The chemical problem here is a mixed surface. The target, a bacterial DUF433 domain-containing protein (the sequence may be one domain of it), offers greasy patches of methionine, proline and phenylalanine, broken up by charged arginine, glutamate and aspartate and by stretches of exposed backbone. A binder has to cover the grease and also give each charge a suitable partner. The binder is a nanobody, a single antibody domain that makes contact mostly through three loops, CDR1 to CDR3. All the structures and binding outcomes below are computed by a model; none is measured in a laboratory.

Target sequence: MTTIAVNAAGWSREERELIPADSPLAQYISVNPGRMSGEPCFRGTRVPVQTLFDHLASGDGLVAFLAGFPNVTREVAVGVIELASRGMLEGLRRL

Starting binder sequence, the first template: QVQLVESGGGSAQPGGSLRLSCAVSGSNFSIYQMGWFRQAPGKQRELVARIFTDDGSTNYADSVKGRFTISRDNGWNTVYLQSNSLKPEDSAVYYCNVNVYDRSSGKYRNYWGQGTQVTVSS

Folding the sequences together gives this model.
């Protein structure tokens, strides 16, 4: 897979969005090579999903994250945390 | 490792203008967005304007659209807020906000300036 240059005239929205529409992730997250070099971002934003987890891991916390990124709602941030937890735990339980 | 220095605040008359500047220094990071927030006494801090480094696009609060313009130098070392047609309700402490990818840790980090006061005559 070759990274697409920023001159994307004629590039369709469907060809750029990598999260399947029927995925549980689709309501929260978008992955598009034309945005942030394909970094997973909260849907409708240029806010990397990793930023949330970096705030939580550093001790800055959810409140500080939400204050710096007001275009991400608390409901969306919590939804992503719950999906990440569920995904990890479901994977471990199948061992 | 990131330092922010804000300047350009002060007093203005209604209808006047101020230009805010925020200089960013440090090493081992890539900036992915820069912006300005403001906080009036007794109110929540709110986003004023943001600019994204990947495509140069901008986002503004509705209350400042058409009056404020965010910009930057070519090297993304300084972000500016040109604040025109100032109103008393624009009075607040303005904070520079810079979001980076820290190359040394592999983590995203969020930095705030110390704030600069803007006062439009009451």
């Amino acid at each position: 897979m070759t990274t697409i240059a920023v001159n994307a005239a004629g590039w369709s929205r469907e060809e750029r969005e990598l999260i399947p529409a029927d995925s549980p992730l689709a309501q929260y997250i978008s992955v598009n090579p034309g945005r942030m070099s394909g970094e997973p971002c909260f849907r409708g934003t240029r806010v990397p999903v990793q930023t949330l987890f970096d705030h939580l891991a550093s001790g800055d916390g959810l409140v500080a994250f939400l204050a710096g990124f007001p275009n991400v709602t608390r409901e969306v941030a919590v939804g992503v945390i719950e999906l990440a937890s569920r995904g990890m735990l479901e994977g471990l339980r199948r061992l | 490792q990131v330092q922010l220095v804000e300047s350009g605040g002060g007093s203005a008359q209604p209808g006047g203008s101020l230009r805010l500047s925020c200089a960013v220094s440090g090493s081992n990071f890539s900036i992915y967005q820069m912006g300005w927030f403001r906080q009036a006494p007794g109110k929540q801090r709110e986003l004023v304007a943001r600019i994204f480094t990947d495509d140069g696009s901008t986002n503004y609060a509705d209350s400042v659209k058409g009056r404020f313009t965010i910009s930057r130098d070519n090297g993304w070392n300084t972000v500016y807020l040109q604040s025109n047609s100032l109103k008393p309700e624009d009075s607040a402490v303005y904070y520079c906000n810079v979001n980076v990818y820290d190359r040394s840790s592999g983590k995203y980090r969020n930095y705030w300036g110390q704030g600069t006061q803007v006062t439009v005559s009451s």

Residues are numbered sequentially along each chain, not by an antibody scheme. In the starting model, the binder's CDR2 acids D54 and D55 both form salt bridges with target R46, and F52 lies against the same arginine. CDR3 supplies Y108, which reaches target E39, P48, Q50, T51 and D54, while N99 touches target F69. In CDR1, Y32 meets target M36, P48 and T51. Each trial below mutates the current template, which changes only when a variant is predicted to bind better.

Pick the right word for the N110->D variant's predicted binding: stronger or weaker? Weaker, so the template stays. N110 sits late in CDR3, where it makes only slight contact with target H55, G68 and F69. D110 hydrogen-bonds to H55 and rests on F69, but framework residue W112 loses its contact with G68. The new bond evidently doesn't pay for the change, perhaps because a charged side chain is a poor neighbor for greasy F69.

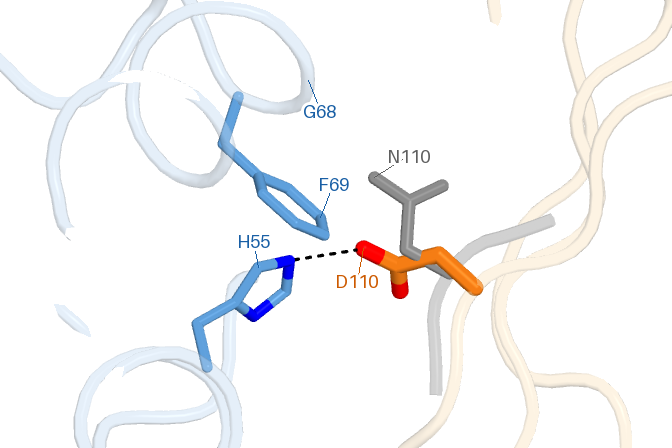
N110->D in close-up, with the old side chain gray, the new one orange, and target residues H55, G68 and F69 blue. Dashes in these pictures mark polar contacts in a single prediction; the description keeps to bonds found in a majority of the models.

Does Y108->K give this binder better affinity for the target than the template has? No, the predicted affinity is far poorer, and the template stands. Y108, in CDR3, hydrogen-bonds to target E39, lies against E39, P48, Q50 and T51, and makes a backbone hydrogen bond to target D54. With K108 the model no longer settles on a trustworthy placement, so no new contacts can be read. A likely reason is that lysine has no aromatic ring to cover this mixed patch.

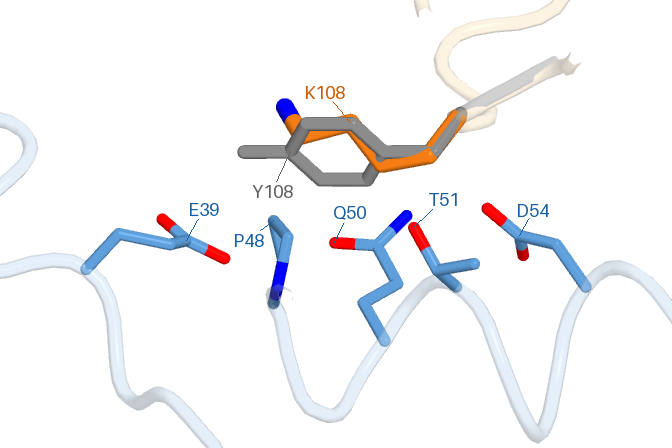
Y108->K, with the variant laid onto the earlier design's pose, near target E39, P48, Q50, T51 and D54.

Would R50->S and K107->R together hurt how this binder sticks to the target? Yes, they're predicted to hurt, and the template is kept. R50, in CDR2, hydrogen-bonds to the backbone of target G68; S50 holds no lasting contact. K107, in CDR3, lies against target D54, and R107 does the same while adding a salt bridge. The pair can't be separated, but serine's much shorter side chain may cost more than the arginine returns.

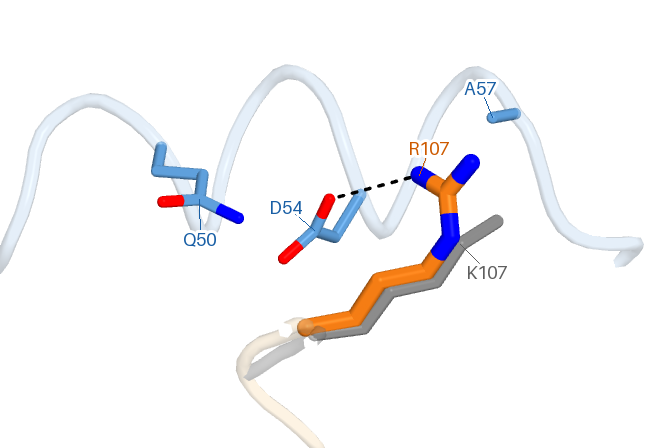
K107->R in close-up, with target Q50, D54 and A57.

Is this binder improved by G106->Y? It appears not; predicted binding is about the same, and the template doesn't change. G106 is a CDR3 residue whose backbone hydrogen-bonds to target Q50. Y106 makes that same backbone bond, and its large side chain adds no recorded contact. Since the bond doesn't depend on the side chain, a neutral result is reasonable.

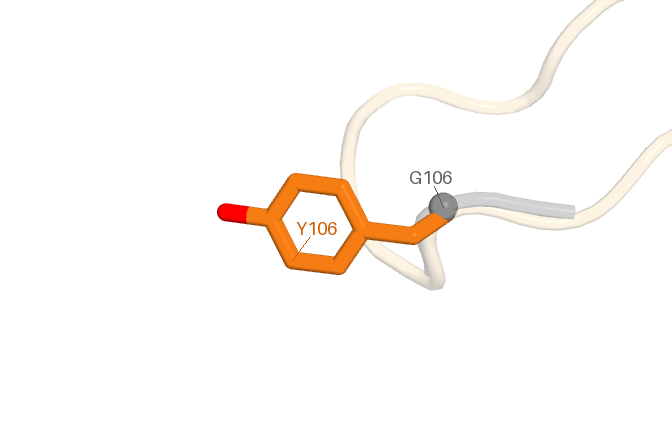
G106->Y in close-up; no target residue is close enough to be drawn.

Does K107->L, on its own, make the binder–target association less stable? Yes, the association is predicted to become far less stable, so the template remains. K107 rests against target D54, an acid. With L107 the model finds no placement it can trust. Leucine is of moderate size but carries no charge, so it probably makes a poor companion for an aspartate.

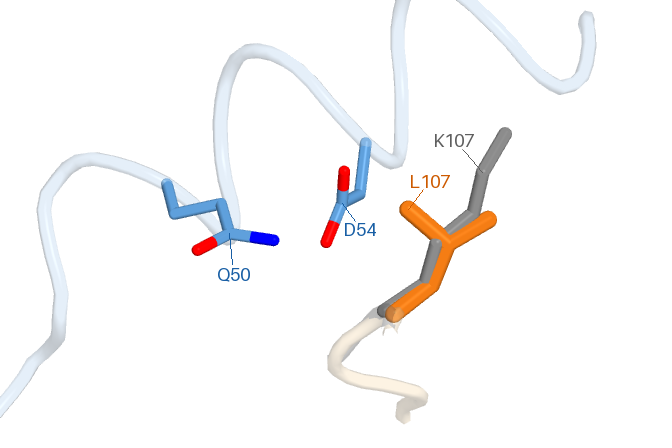
K107->L, with the variant laid onto the earlier design's pose, near target Q50 and D54.

Pick the right word for the predicted binding of the F52->L, D55->N double variant: stronger or weaker? Weaker, by a large margin, and the template holds. Both residues are in CDR2 and both address target R46: F52 lies against it, and D55 forms a salt bridge with it. The variant's pose is too uncertain to show what L52 and N55 do. Asparagine has no negative charge to offer an arginine, which may matter here, but the trial can't divide the loss between the two mutations.

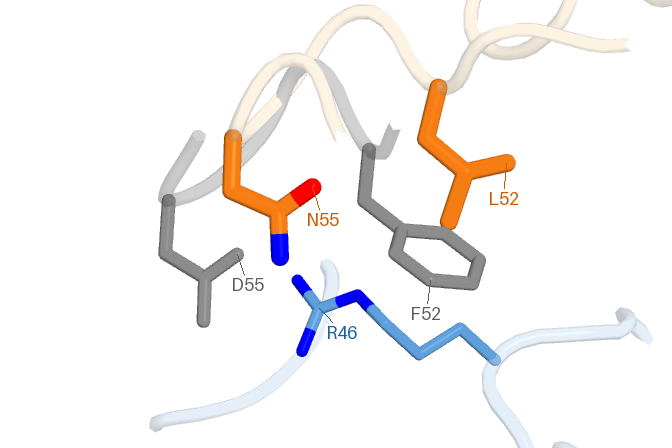
F52->L and D55->N in close-up, with target R46.

Does N99->I give this binder better affinity for the target than the template has? No, the predicted affinity is much poorer, and the template carries on. N99, in CDR3, rests on target F69. Swapping a polar side chain for a greasy one beside a phenylalanine sounds sensible, yet the model loses confidence in where the binder sits. The contacts don't explain why.

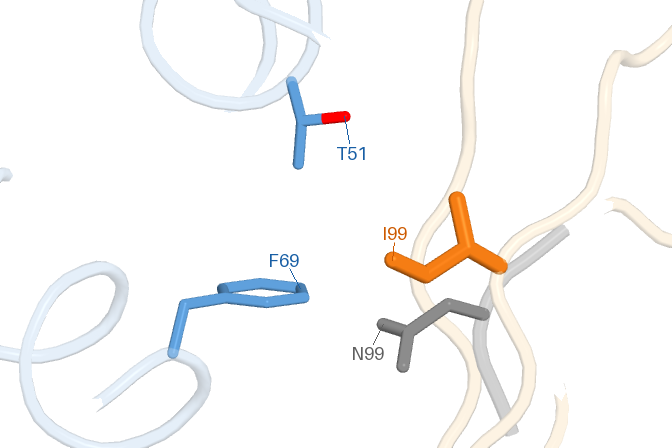
N99->I in close-up, with target T51 and F69.

Would F52->Y hurt how this binder sticks to the target? No, it should actually help: predicted binding is better, and Y52 enters the template. F52 lies against target R46 from CDR2, and Y52 does the same, so the listed contact is unchanged. Tyrosine keeps the aromatic ring and adds a polar hydroxyl, which may sit more comfortably near a charged arginine, though the contacts themselves don't show the source of the gain.

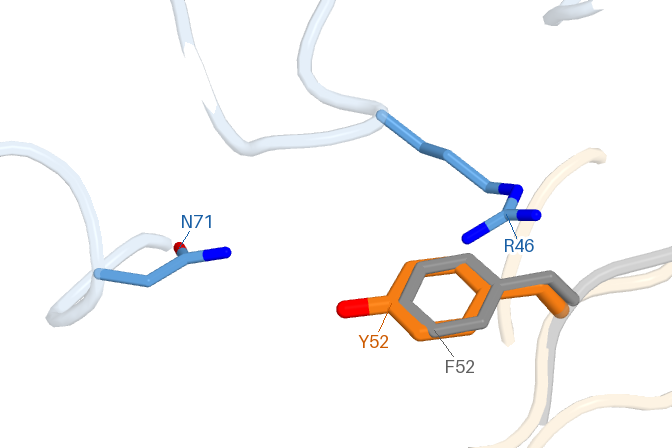
F52->Y in close-up, with target R46 and N71.

Is this binder improved by N99->L? It appears so; predicted binding is better, and L99 joins Y52 in the template. Both N99 and L99 rest on target F69. Elsewhere, the binder's D54 gains contact with target M36, while Y32 gives up P48 and its hydrogen bond to T51, keeping M36. Leucine's greasy side chain plausibly suits F69 better than asparagine's polar one. Greasiness alone isn't enough, though, since isoleucine fares badly here in the earlier template; the two differ in shape.

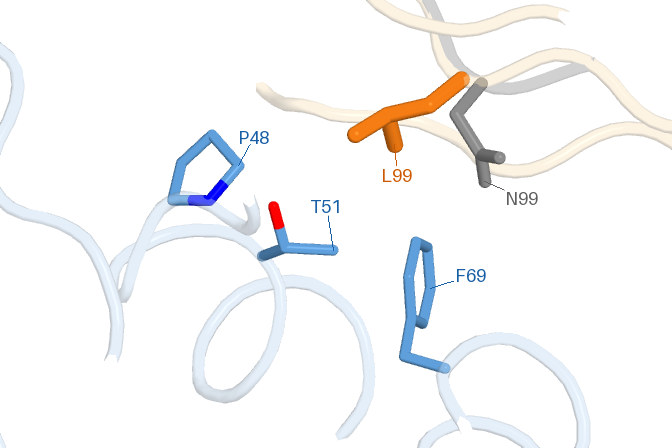
N99->L in close-up, with target P48, T51 and F69.

Does D55->Q make the binder–target association less stable? Yes, it's predicted to become far less stable, and the template is retained. D55 forms a CDR2 salt bridge with target R46. Q55 finds no steady partner, and the whole binder settles into a different pose. Glutamine is polar but neutral, so it can't replace the charge pairing, and that is the likeliest root of the loss.

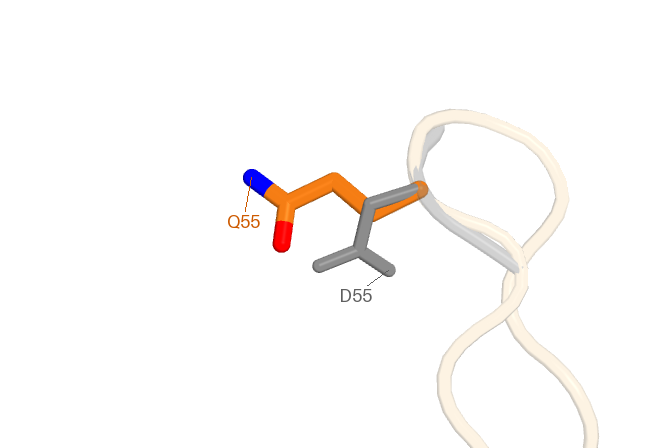
D55->Q, with the old binder laid onto the new pose; no target residue is close enough to be drawn.

Pick the right word for the Y32->W variant's predicted binding: stronger or weaker? Neither; it's about equal, so the template stays put. In the current template, Y32 in CDR1 touches only target M36. W32 keeps that contact and also reaches E39. The larger aromatic ring gains a neighbor, but the model sees no overall benefit, perhaps because a neutral ring has little to offer an acid.

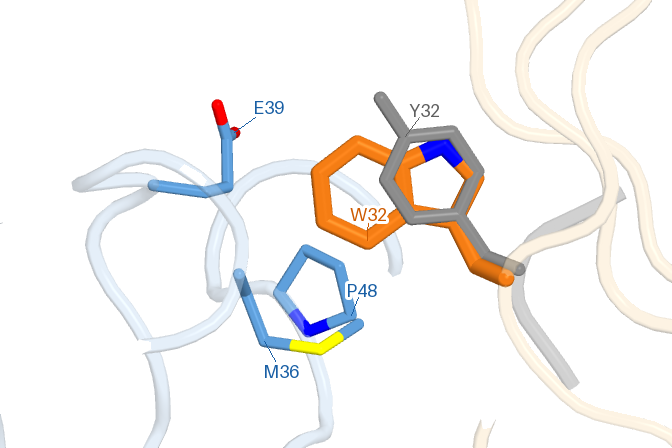
Y32->W in close-up, with target M36, E39 and P48.

Does G106->M give this binder better affinity for the target than the template has? No, the predicted affinity is about equal, and G106 remains. The backbone of this CDR3 residue bonds to target Q50 before and after the mutation. Methionine's long, greasy side chain finds nothing to touch, just as tyrosine's ring doesn't, which fits another neutral result.

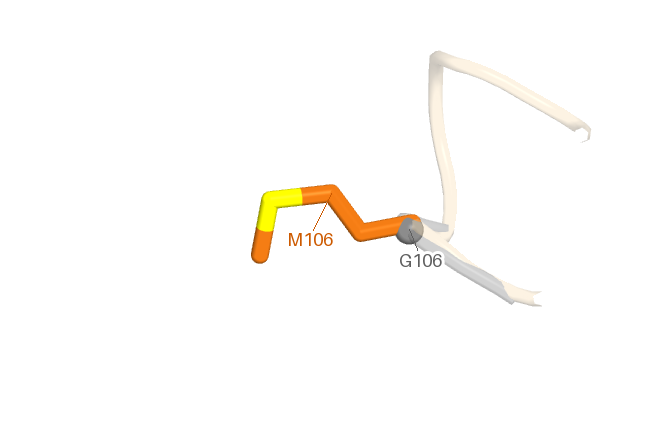
G106->M in close-up; no target residue is close enough to be drawn.

Would R109->K hurt how this binder sticks to the target? No, there is likely no real effect, and the template is unaltered. R109 lies in CDR3, next to the important Y108, but has only a glancing contact with target S58. K109 loses even that. Both side chains are positively charged and neither does much at the interface, so little is at stake.

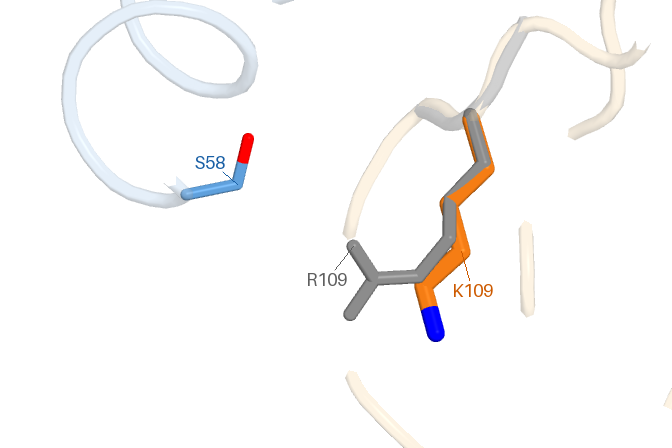
R109->K in close-up, with target S58.

Is this binder improved by Y32->F? It appears not; nothing much changes in the prediction, and Y32 is kept. Phenylalanine is tyrosine without the hydroxyl, and F32 rests on target M36 just as Y32 does. In this template Y32 no longer has its hydrogen bond to T51, so removing the hydroxyl probably gives up little.

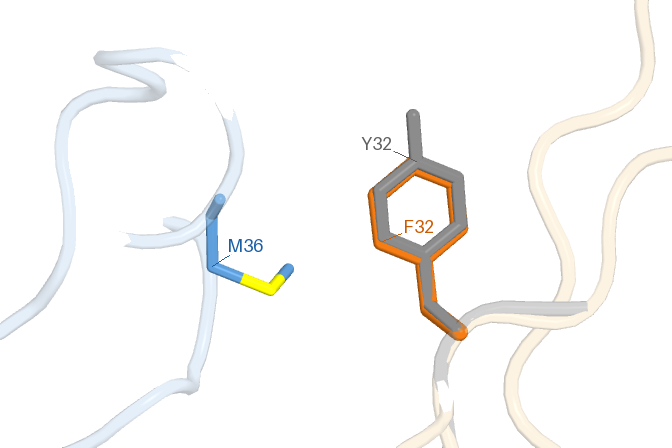
Y32->F in close-up, with target M36.

Does D54->W, in the binder's CDR2, make the binder–target association less stable? Yes, far less stable by prediction, so the template is untouched. The binder's D54 does several jobs: it forms a salt bridge with target R46, hydrogen-bonds to the backbone of M36, and lies against both residues. With W54 the model can't place the binder with confidence. Tryptophan is bulky and uncharged, so it can't supply the negative charge that R46 meets here.

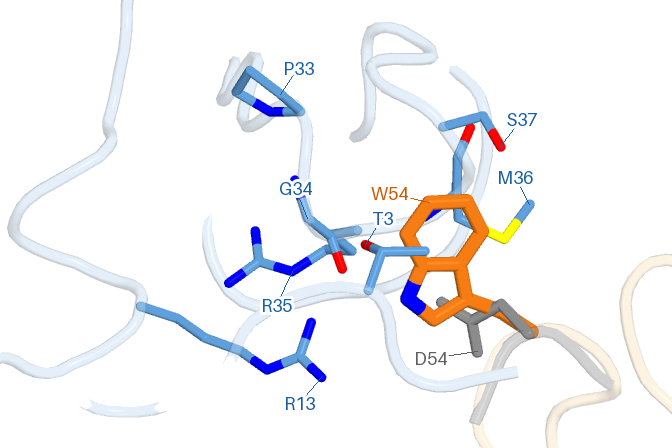
D54->W, with the variant laid onto the earlier design's pose, near target residues including R35, M36 and S37.

Pick the right word for the predicted binding of the Y52->F, K107->L double variant: stronger or weaker? Weaker, and heavily so; the template keeps Y52 and K107. F52 still lies against target R46. L107 still touches target D54 but loses the salt bridge that K107 makes in this template, and framework residue L47 loses its contact with target P70. The mutations come together, so neither can be assigned the loss, though a missing charge opposite D54 is a plausible contributor.

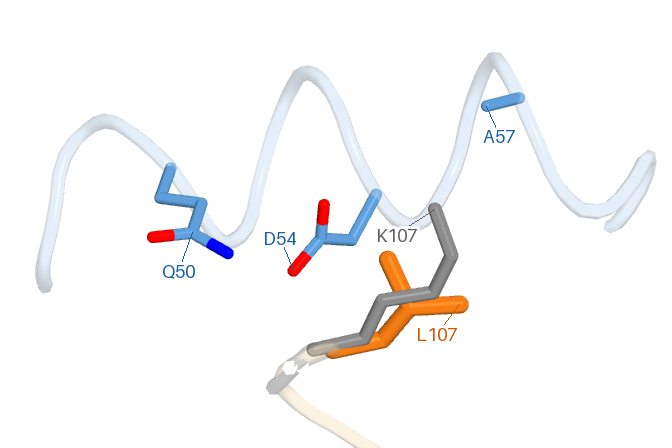
K107->L in close-up, with target Q50, D54 and A57.

Does the pair Y32->I and N110->L give this binder better affinity for the target than the template has? Yes, better affinity is predicted, and both mutations enter the template. I32, in CDR1, rests on target M36 as Y32 does; L110, in CDR3, rests on target F69 as N110 does. The partners are the same, but both new side chains are greasy and face greasy target residues, which may account for the gain. How much each contributes is unknown.

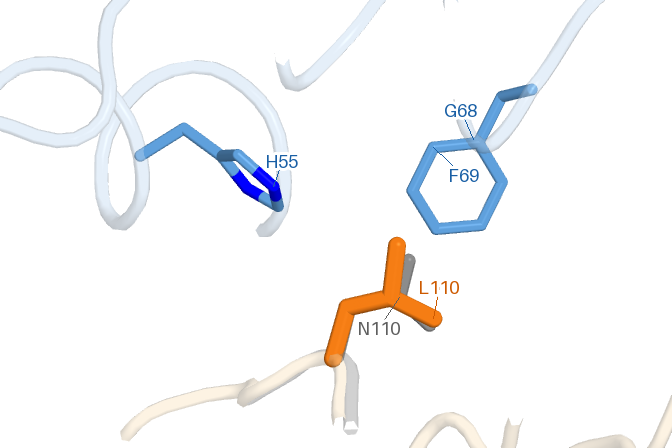
N110->L in close-up, with target H55, G68 and F69.

Would D54->F, again in the binder's CDR2, hurt how this binder sticks to the target? Yes, it's predicted to hurt badly, and the template keeps D54. F54 lies against target R35 and M36, but the salt bridge to R46 and the hydrogen bond to the M36 backbone are gone. I32 also loses its contact with M36. An aromatic ring can cover grease, but it can't neutralize an arginine, and that is probably the heavier loss.

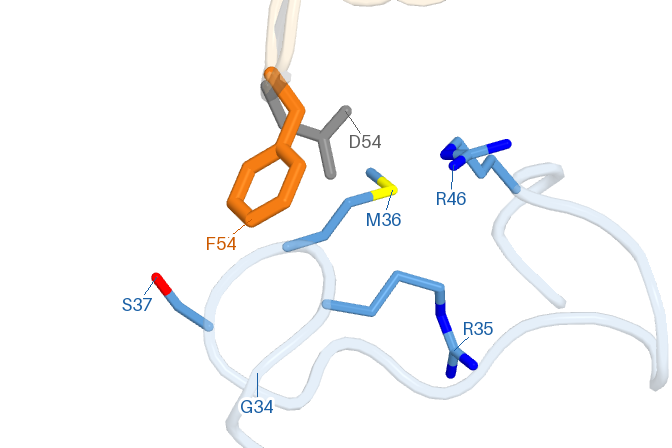
D54->F in close-up, with target G34, R35, M36, S37 and R46.

The overall best design is therefore the template carrying Y32->I, F52->Y, N99->L and N110->L. It is predicted to bind far better than the starting binder, and the model is confident in its interface. Whether it binds in reality is unknown.

Best design sequence: QVQLVESGGGSAQPGGSLRLSCAVSGSNFSIIQMGWFRQAPGKQRELVARIYTDDGSTNYADSVKGRFTISRDNGWNTVYLQSNSLKPEDSAVYYCNVLVYDRSSGKYRLYWGQGTQVTVSS

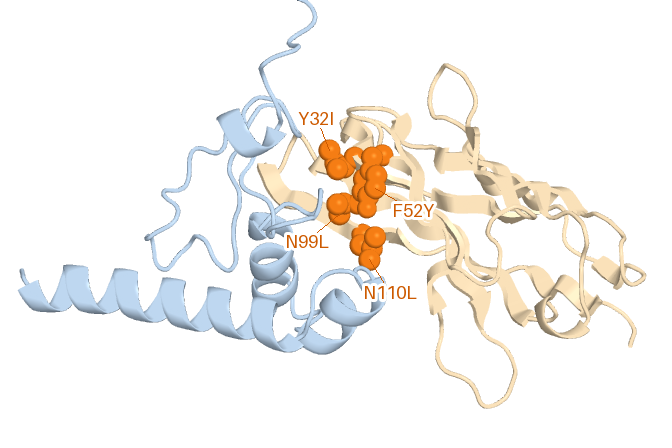
The whole final complex, with the target pale blue, the binder pale orange, and the side chains that differ from the start shown as orange spheres.

What, then, does this target want from a binder? Above all, the predictions favor negative charge opposite target R46. The binder's D54 and D55 both supply it, and every neutral replacement tried fares far worse, although D55->N is tested only alongside F52->L. Beside them, position 52 favors tyrosine over phenylalanine.

Target D54 calls for the opposite charge. K107 suits it, while leucine there does badly alone and in a pair. Arginine can also form the salt bridge, but it is tested only together with the loss of R50, so its own worth is open. R50 itself looks worth keeping for its hydrogen bond to the G68 backbone, with the same doubt. Y108 serves the mixed patch from E39 to D54, and lysine is a poor substitute.

Target F69 favors greasy company. Leucine at 99 helps, but isoleucine, tried in an earlier template, doesn't, so shape seems to count too. At 110, aspartate is unfavorable, while leucine appears in an improved pair. Position 32, over M36, tolerates tyrosine, tryptophan and phenylalanine about equally; isoleucine comes with the same improved pair, so its share is uncertain.

Positions 106 and 109 change little when mutated, so they offer little leverage. What the predictions warn against most is trading a charge that has a partner for a neutral side chain, even one that finds greasy contacts of its own.